Engineer: The target is a bacterial DUF2922 domain-containing protein. Its site spans strands, a helix and nearby loops, and the binder is an antibody Fv, numbered sequentially along each chain.

Target: MADSQTTVLRLVFGTDTPGKTYAMEFNSPKPDLTDALIRPVMQQFIDGQLVSGTNGMLTSIESAGIITRQVTEVIS

Starting design: VH: QITLKESGPTLVKPTQTLTLTCTFSGFSSYAELVTDSWIRQPPGKALEWLALIIGKKDTTNNPSLKSRLTVTKDTSKNQVVLTMTNMDPVDTATYYCARGEVLDWREYWGQGTLVTVSS VL: DIQMTQSPSSLSTSVGDRVTITCRASQGISKWLAWYQQKPGKAPKLLIYEASKLQSGVASRFSGSGSGTDFTFTISSLQPEDVATYFCQQRLSYPLTFGQGTKLEIK

The predicted pose of the binder on its target:
Amino acid sequence: MADSQTTVLRLVFGTDTPGKTYAMEFNSPKPDLTDALIRPVMQQFIDGQLVSGTNGMLTSIESAGIITRQVTEVIS
Amino acid sequence: QITLKESGPTLVKPTQTLTLTCTFSGFSSYAELVTDSWIRQPPGKALEWLALIIGKKDTTNNPSLKSRLTVTKDTSKNQVVLTMTNMDPVDTATYYCARGEVLDWREYWGQGTLVTVSS
Amino acid sequence: DIQMTQSPSSLSTSVGDRVTITCRASQGISKWLAWYQQKPGKAPKLLIYEASKLQSGVASRFSGSGSGTDFTFTISSLQPEDVATYFCQQRLSYPLTFGQGTKLEIK
Repeated sequence: MADSQTTVLRLVFGTDTPGKTYAMEFNSPKPDLTDALIRPVMQQFIDGQLVSGTNGMLTSIESAGIITRQVTEVIS
Repeated sequence: QITLKESGPTLVKPTQTLTLTCTFSGFSSYAELVTDSWIRQPPGKALEWLALIIGKKDTTNNPSLKSRLTVTKDTSKNQVVLTMTNMDPVDTATYYCARGEVLDWREYWGQGTLVTVSS
Repeated sequence: DIQMTQSPSSLSTSVGDRVTITCRASQGISKWLAWYQQKPGKAPKLLIYEASKLQSGVASRFSGSGSGTDFTFTISSLQPEDVATYFCQQRLSYPLTFGQGTKLEIK
């Protein structure tokens, strides 16, 4: 087993339900993602109302972050 | 350049469960920053959107089909799978999968597969 | 559900003519409308998104306009390869819904 590393892009939105947020995750994000690239996409999800149901409508951009998980093998 | 191909049975009997697989080949500029969809078109009729999966796991199904639809995604196999229960002759259609890139809104469609539901 | 109604349902015209197809939504959809081209035996191809934005690689003779409930798709000078059925689609809310199509033929 070799060491492994995985990354996901996690986008978090506010909703019209108080205290509730909504998150989307995407595999294998480019390392160069910037505010200028991602913010318009998040705004289009808000404006297009592409998510409905459990947490209500998307109302605001909360965060966009890259989550890295690394496994370091301790046996060979 | 991404290409998509639908696979699965072409003839299904009423009440059976349909399983269709969409297999992706090639890569986009922003790998996995995508939405994946299933759409069908009955012969000579309008397109009907069935389901969408955003990114890794966020799915939405057409409410007119209620709980008949399940969409799953296996990124290790480059596959998105549609399961549709309790098939009926009115479900006879060409079934398409499609992928949209969220950053530049490019869209890629499979060739479609005709599924006939009859006794 | 938001219903999309296209007009006309079919159209026959000459190479070089201006073609206009309209789409009406049953409720306001802002600019969240797409136009597709579908040739026989083929999957639909996205031409226009957000009512007026041309998809990459789509010829400049295609255009779209409108907002709210009334939308227009135009081919400025019809070419032989434009024979197809054209659909609108609303992208505001689920379920995403399509117009019934406009079949375009050359005289």

Analyst: All the structures and binding outcomes here are computed, not measured. In the starting model, the heavy chain meets the target's strands and reaches the helix, while the light chain meets the helix and the following loop.

Engineer: With that design as the reference, what does heavy-chain I54->F do?

Analyst: It is predicted to be deleterious. In CDR-H2, the isoleucine rests against a hydrophobic patch of target M24, F26 and F45. The phenylalanine candidate cannot be placed reliably, so crowding by the larger ring is only a possibility.

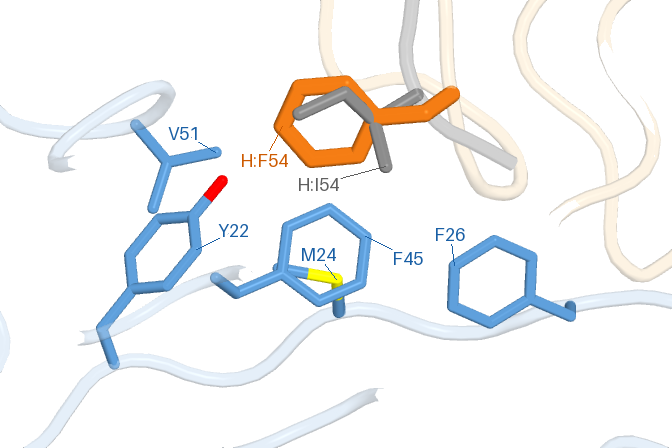
Heavy-chain I54->F, with the old side chain gray, the new one orange, and target Y22, M24, F26, F45 and V51 blue. Dashes in these pictures mark polar contacts in a single prediction; the text goes by what most predictions agree on, which may be fewer bonds.

Engineer: What about light-chain W32->Y, in CDR-L1?

Analyst: The prediction is neutral, and the reference stays. Tryptophan lies against target Q44 and D47. Tyrosine gives up Q44 but adds a hydrogen bond to D47. Elsewhere, heavy-chain T60 bonds to the backbone of target S52 and light-chain Y94 reaches target V51, without a net advantage.

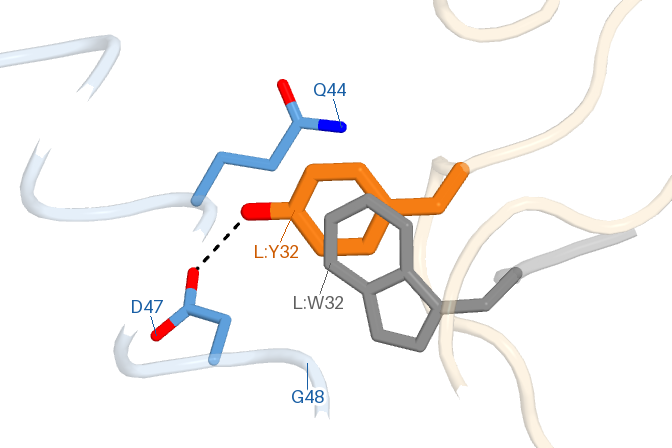
Light-chain W32->Y beside target Q44, D47 and G48.

Engineer: And heavy-chain G55->P?

Analyst: That replacement is computed to be unfavorable. This CDR-H2 glycine only grazes target E25 and F26, and the proline candidate has no dependable pose. Proline restricts the backbone and may prevent a loop shape that glycine allows.

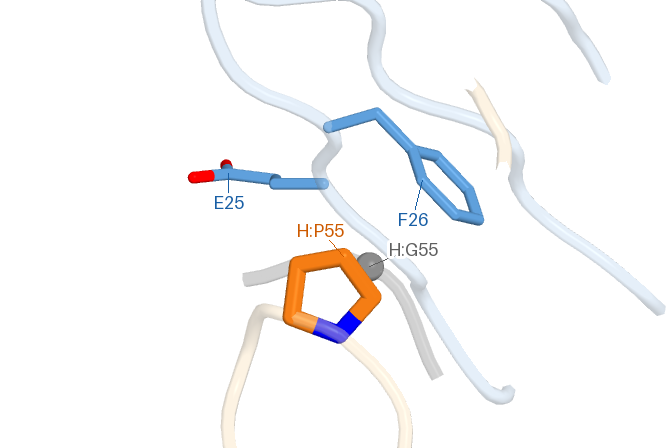
Heavy-chain G55->P beside target E25 and F26.

Engineer: How does heavy-chain I54->L fare?

Analyst: It is predicted to be neutral and is not kept. Leucine retains target M24 and F26 while losing F45. A hydrophobic side chain of the same size seems to serve about as well.

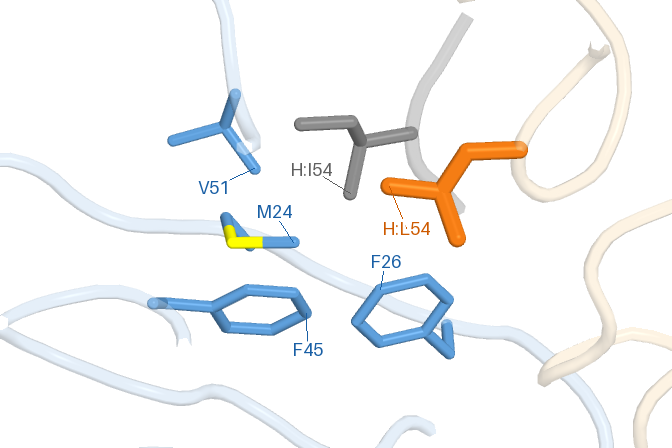
Heavy-chain I54->L with target M24, F26, F45 and V51.

Engineer: What happens with light-chain E50->L?

Analyst: Predicted binding is essentially unchanged, so glutamate stays. It hydrogen-bonds from CDR-L2 to target Q44, whereas leucine makes no lasting contact. That bond apparently contributes little here.

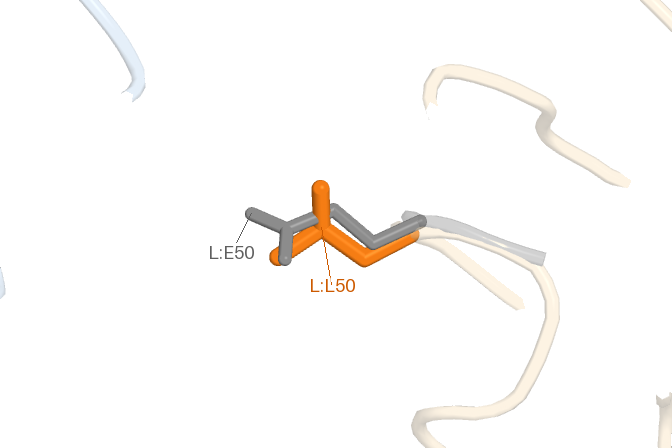
Light-chain E50->L, with the old binder overlaid on the new pose and no target residue near enough to draw.

Engineer: And heavy-chain K56->Q?

Analyst: This candidate also computes as neutral and is set aside. The CDR-H2 lysine touches target E25 and N27 and shares a backbone hydrogen bond with E25. Glutamine keeps only N27, while light-chain Y94 gains target V51. The positive charge appears dispensable.

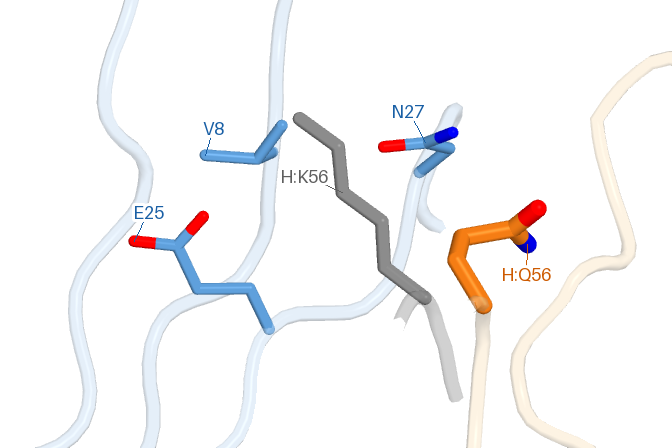
Heavy-chain K56->Q with target V8, E25 and N27.

Engineer: What does heavy-chain S29->E do?

Analyst: Its predicted effect is neutral, leaving the reference as it is. The CDR-H1 serine has no persistent target contact, and glutamate merely brushes target S28, so the new charge finds no evident partner.

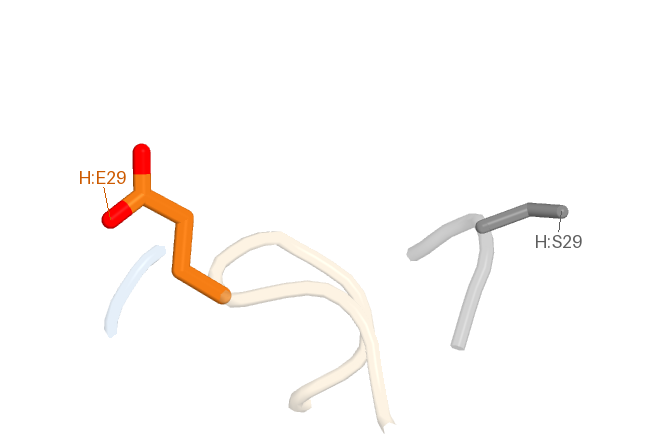
Heavy-chain S29->E, with the old binder overlaid on the new pose and no target residue within drawing range.

Engineer: How about heavy-chain D58->Y?

Analyst: It is predicted to be beneficial and becomes the reference. The CDR-H2 aspartate hydrogen-bonds to target Y22. Tyrosine instead lies against target M24 and F26 and bonds to the backbone of E25. It plausibly suits this strand by offering both a ring for the hydrophobic side chains and a polar group for the backbone. The gain comes even though heavy-chain K56 loses its backbone bond to target E25 and its contact with N27.

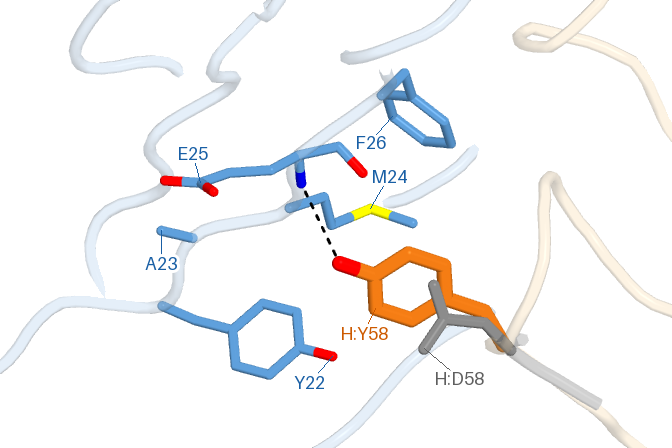
Heavy-chain D58->Y with target Y22 through F26, the old binder overlaid on the new pose.

Engineer: On that reference, what does light-chain W32->Y do?

Analyst: It is computed to be strongly favorable and is carried forward. Here tryptophan touches target P40 and Q44 and already hydrogen-bonds to D47. Tyrosine keeps that bond and sits against Q44 and D47, a small shift that hardly explains so large a gain. The same replacement is neutral without heavy-chain Y58, so that residue may alter how the light chain meets the helix.

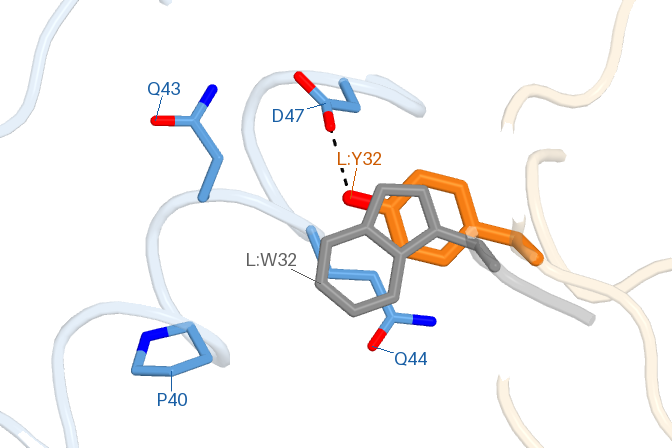
Light-chain W32->Y with target P40, Q43, Q44 and D47.

Engineer: What about heavy-chain I54->V?

Analyst: The prediction is deleterious. Isoleucine now touches target F26 and F45, while valine reaches only F26, suggesting that it is too short to fill the space. Light-chain Y94 also loses its hydrogen bond to the backbone of target L50.

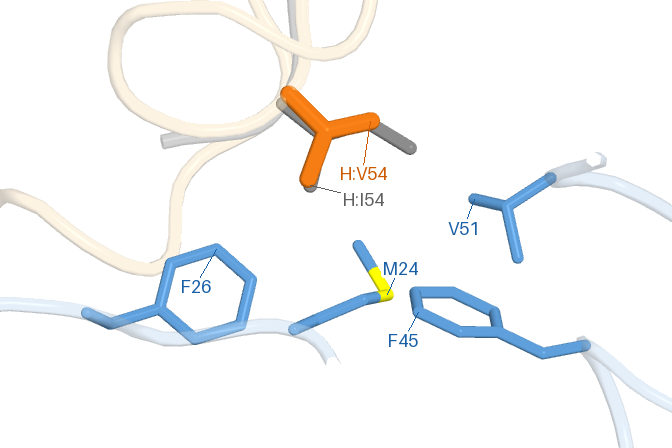
Heavy-chain I54->V with target M24, F26, F45 and V51.

Engineer: And heavy-chain I54->L in this setting?

Analyst: It is again predicted to be neutral, and isoleucine stays. Leucine preserves the contacts with target F26 and F45. The light-chain Y94 bond disappears here too, so valine's penalty more likely reflects its size than that lost bond.

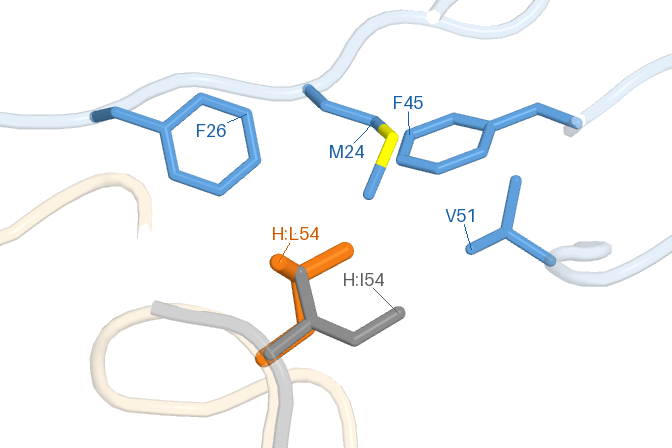
Heavy-chain I54->L beside target M24, F26, F45 and V51.

Engineer: What comes of heavy-chain D104->E, in CDR-H3?

Analyst: This candidate is computed to be favorable and takes over as the reference. Aspartate has no stable partner, but glutamate lies against target K30 and forms a salt bridge. Its extra methylene probably brings the charge within reach. Heavy-chain E32 also gains a backbone-to-backbone bond with target N27, while heavy-chain I54 and L103 lose target F45 and L37, respectively.

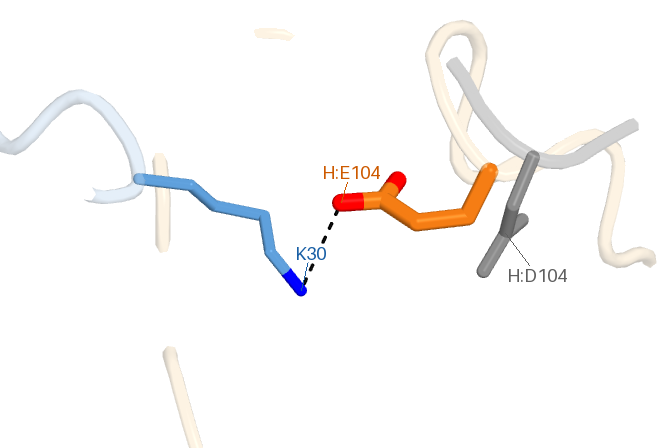
Heavy-chain D104->E beside target K30.

Engineer: How does light-chain Y32->W compare?

Analyst: It is predicted to be strongly deleterious. Both rings touch target Q44 and D47 and hydrogen-bond to D47, so the local contacts do not explain it. Farther away, heavy-chain E32 loses target F26 and some hydrogen bonding to N27, although heavy-chain Y30 and W105 gain contacts. The bulkier ring may shift how the whole Fv sits.

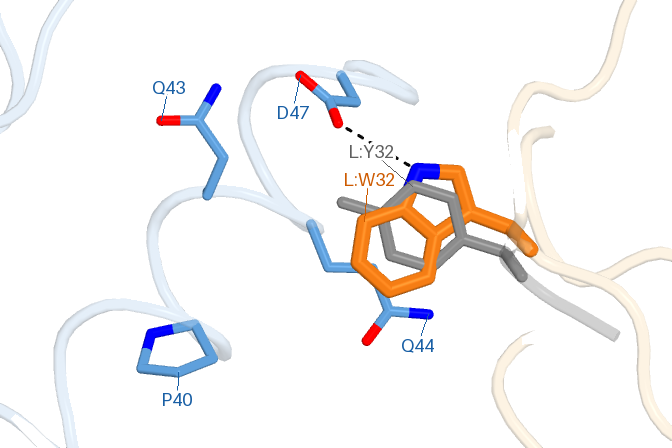
Light-chain Y32->W with target P40, Q43, Q44 and D47.

Engineer: What about heavy-chain E32->L, in CDR-H1?

Analyst: That computes as unfavorable. Glutamate rests against target F26 and N27, hydrogen-bonding to both the backbone and side chain of N27. Leucine touches target N27 and S28 without those bonds. Heavy-chain Y30 picks up target K30 and P31, but this apparently cannot replace the polar network.

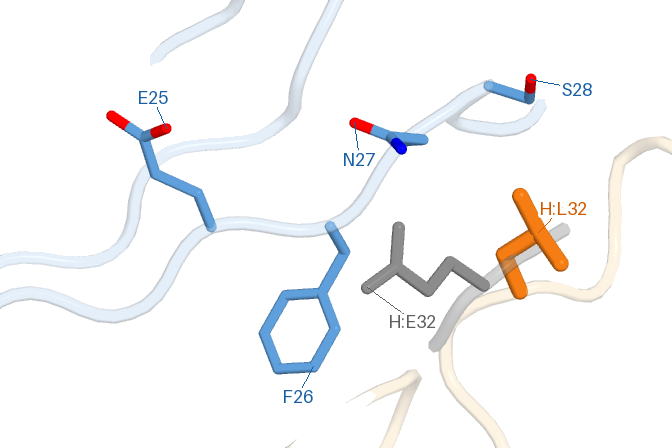
Heavy-chain E32->L with target E25, F26, N27 and S28.

Engineer: And its neighbor, heavy-chain L33->I?

Analyst: The replacement is predicted to be deleterious. Isoleucine keeps leucine's contact with target F26 and adds L9, and heavy-chain Y30 and L103 gain contacts too. However, heavy-chain E32 loses target F26 and its bonds to the N27 backbone. Branching closer to the main chain may disturb that neighbor.

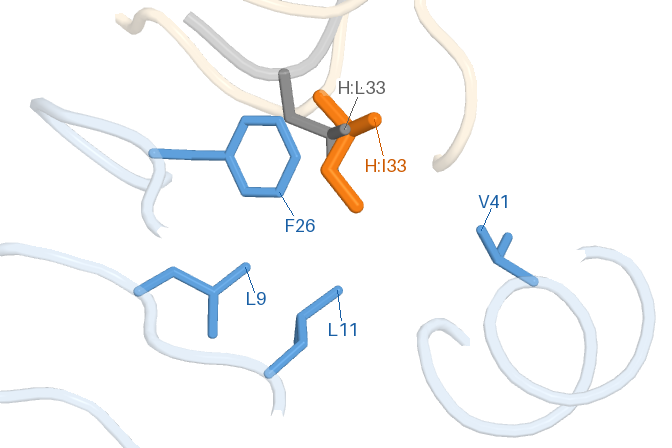
Heavy-chain L33->I with target L9, L11, F26 and V41.

Engineer: What does heavy-chain E104->S do?

Analyst: It is computed to be unfavorable. Short, uncharged serine loses the salt bridge to target K30 and finds no other regular partner. Heavy-chain Y30 now touches K30, while heavy-chain E32 loses part of its bonding to target N27. Together with aspartate, this suggests that the position needs reach as well as charge.

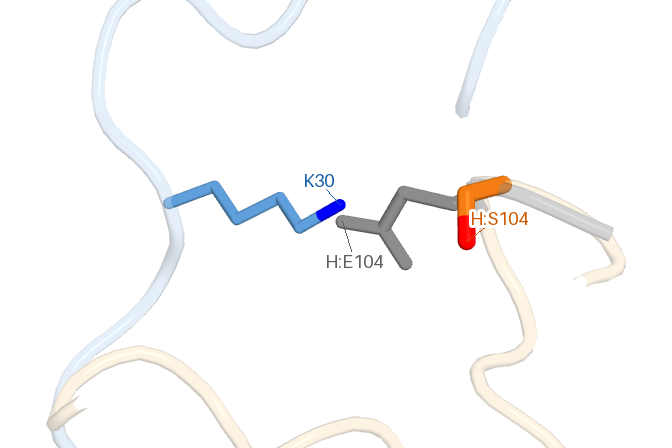
Heavy-chain E104->S beside target K30.

Engineer: How about heavy-chain E32->Y?

Analyst: The predicted effect is deleterious. Tyrosine spreads across target L9, F26, S28, P29 and K30, and heavy-chain Y30 and I54 gain contacts, but glutamate's bonds to target N27 vanish. As with leucine, those bonds seem to be worth more than the added packing.

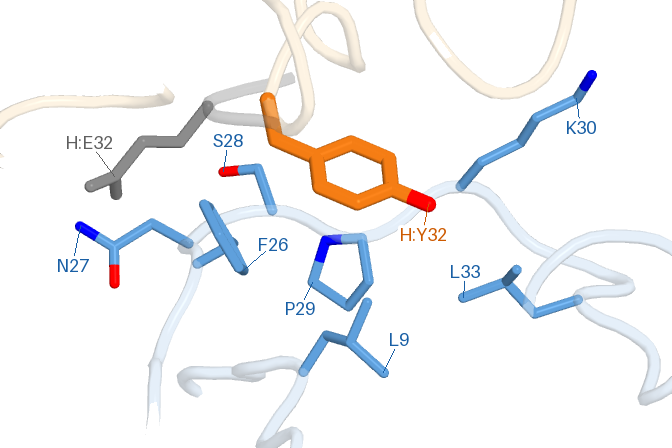
Heavy-chain E32->Y with target L9, F26 through K30, and L33.

Engineer: And light-chain Y32->F?

Analyst: It is computed to be unfavorable, so tyrosine stays. Without the hydroxyl, the ring still touches target D47 but loses the hydrogen bond and the Q44 contact. Light-chain R91 loses its backbone bond to target Q44 and light-chain L92 loses target D47, though heavy-chain L103 and W105 gain contacts. The hydroxyl probably helps, but since tryptophan also bonds to D47, ring shape seems to matter too.

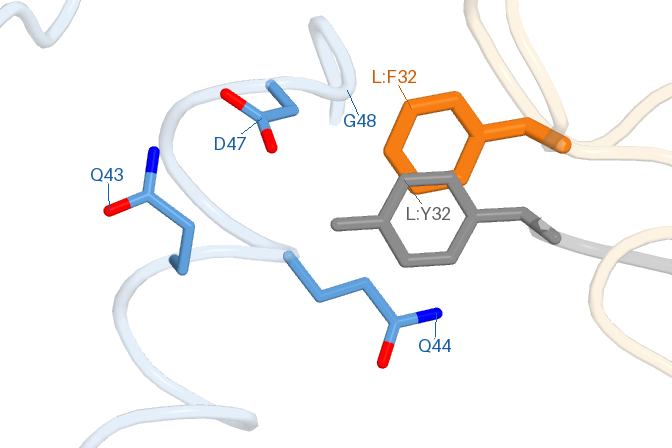
Light-chain Y32->F with target Q43, Q44, D47 and G48.

Engineer: Which design comes out best overall?

Analyst: The one carrying heavy-chain D58->Y, light-chain W32->Y and heavy-chain D104->E. Its predicted binding is far more favorable than that of the start, and its interface is modeled with confidence.

Final design: VH: QITLKESGPTLVKPTQTLTLTCTFSGFSSYAELVTDSWIRQPPGKALEWLALIIGKKYTTNNPSLKSRLTVTKDTSKNQVVLTMTNMDPVDTATYYCARGEVLEWREYWGQGTLVTVSS VL: DIQMTQSPSSLSTSVGDRVTITCRASQGISKYLAWYQQKPGKAPKLLIYEASKLQSGVASRFSGSGSGTDFTFTISSLQPEDVATYFCQQRLSYPLTFGQGTKLEIK

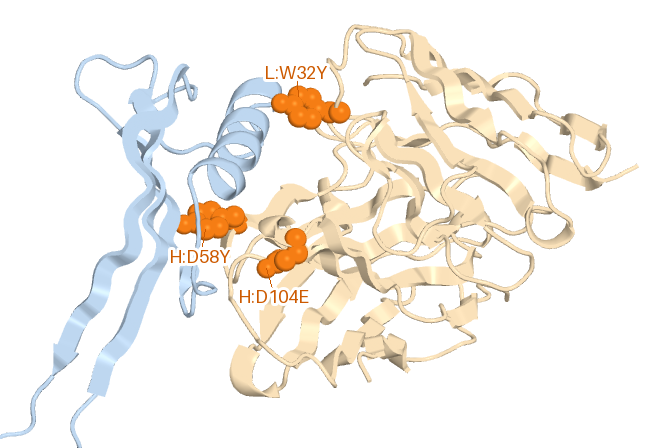
The whole final complex, with the target pale blue, the binder pale orange and side chains that differ from the start as orange spheres.

Engineer: What does this target want from a binder?

Analyst: Along the strand, the predictions favor tyrosine at heavy-chain 58, covering target M24 and F26 while bonding to the E25 backbone, and glutamate at heavy-chain 32, bonding to target N27. Against target F26, they favor leucine at heavy-chain 33 and isoleucine or leucine at heavy-chain 54. For target K30, they favor the longer acid, glutamate, at heavy-chain 104.

At the helix, with heavy-chain Y58 present, they favor tyrosine at light-chain 32 against target Q44 and D47. Heavy-chain V102 and L103 and light-chain R91, L92 and Y94 complete the contacts with the helix and following loop, though no candidate tests them.

The predictions discourage phenylalanine or valine at heavy-chain 54, proline at heavy-chain 55, isoleucine at heavy-chain 33, short side chains at heavy-chain 104, and tryptophan or phenylalanine at light-chain 32 in the final setting. They also discourage trading the hydrogen bonds to target N27 for broader packing.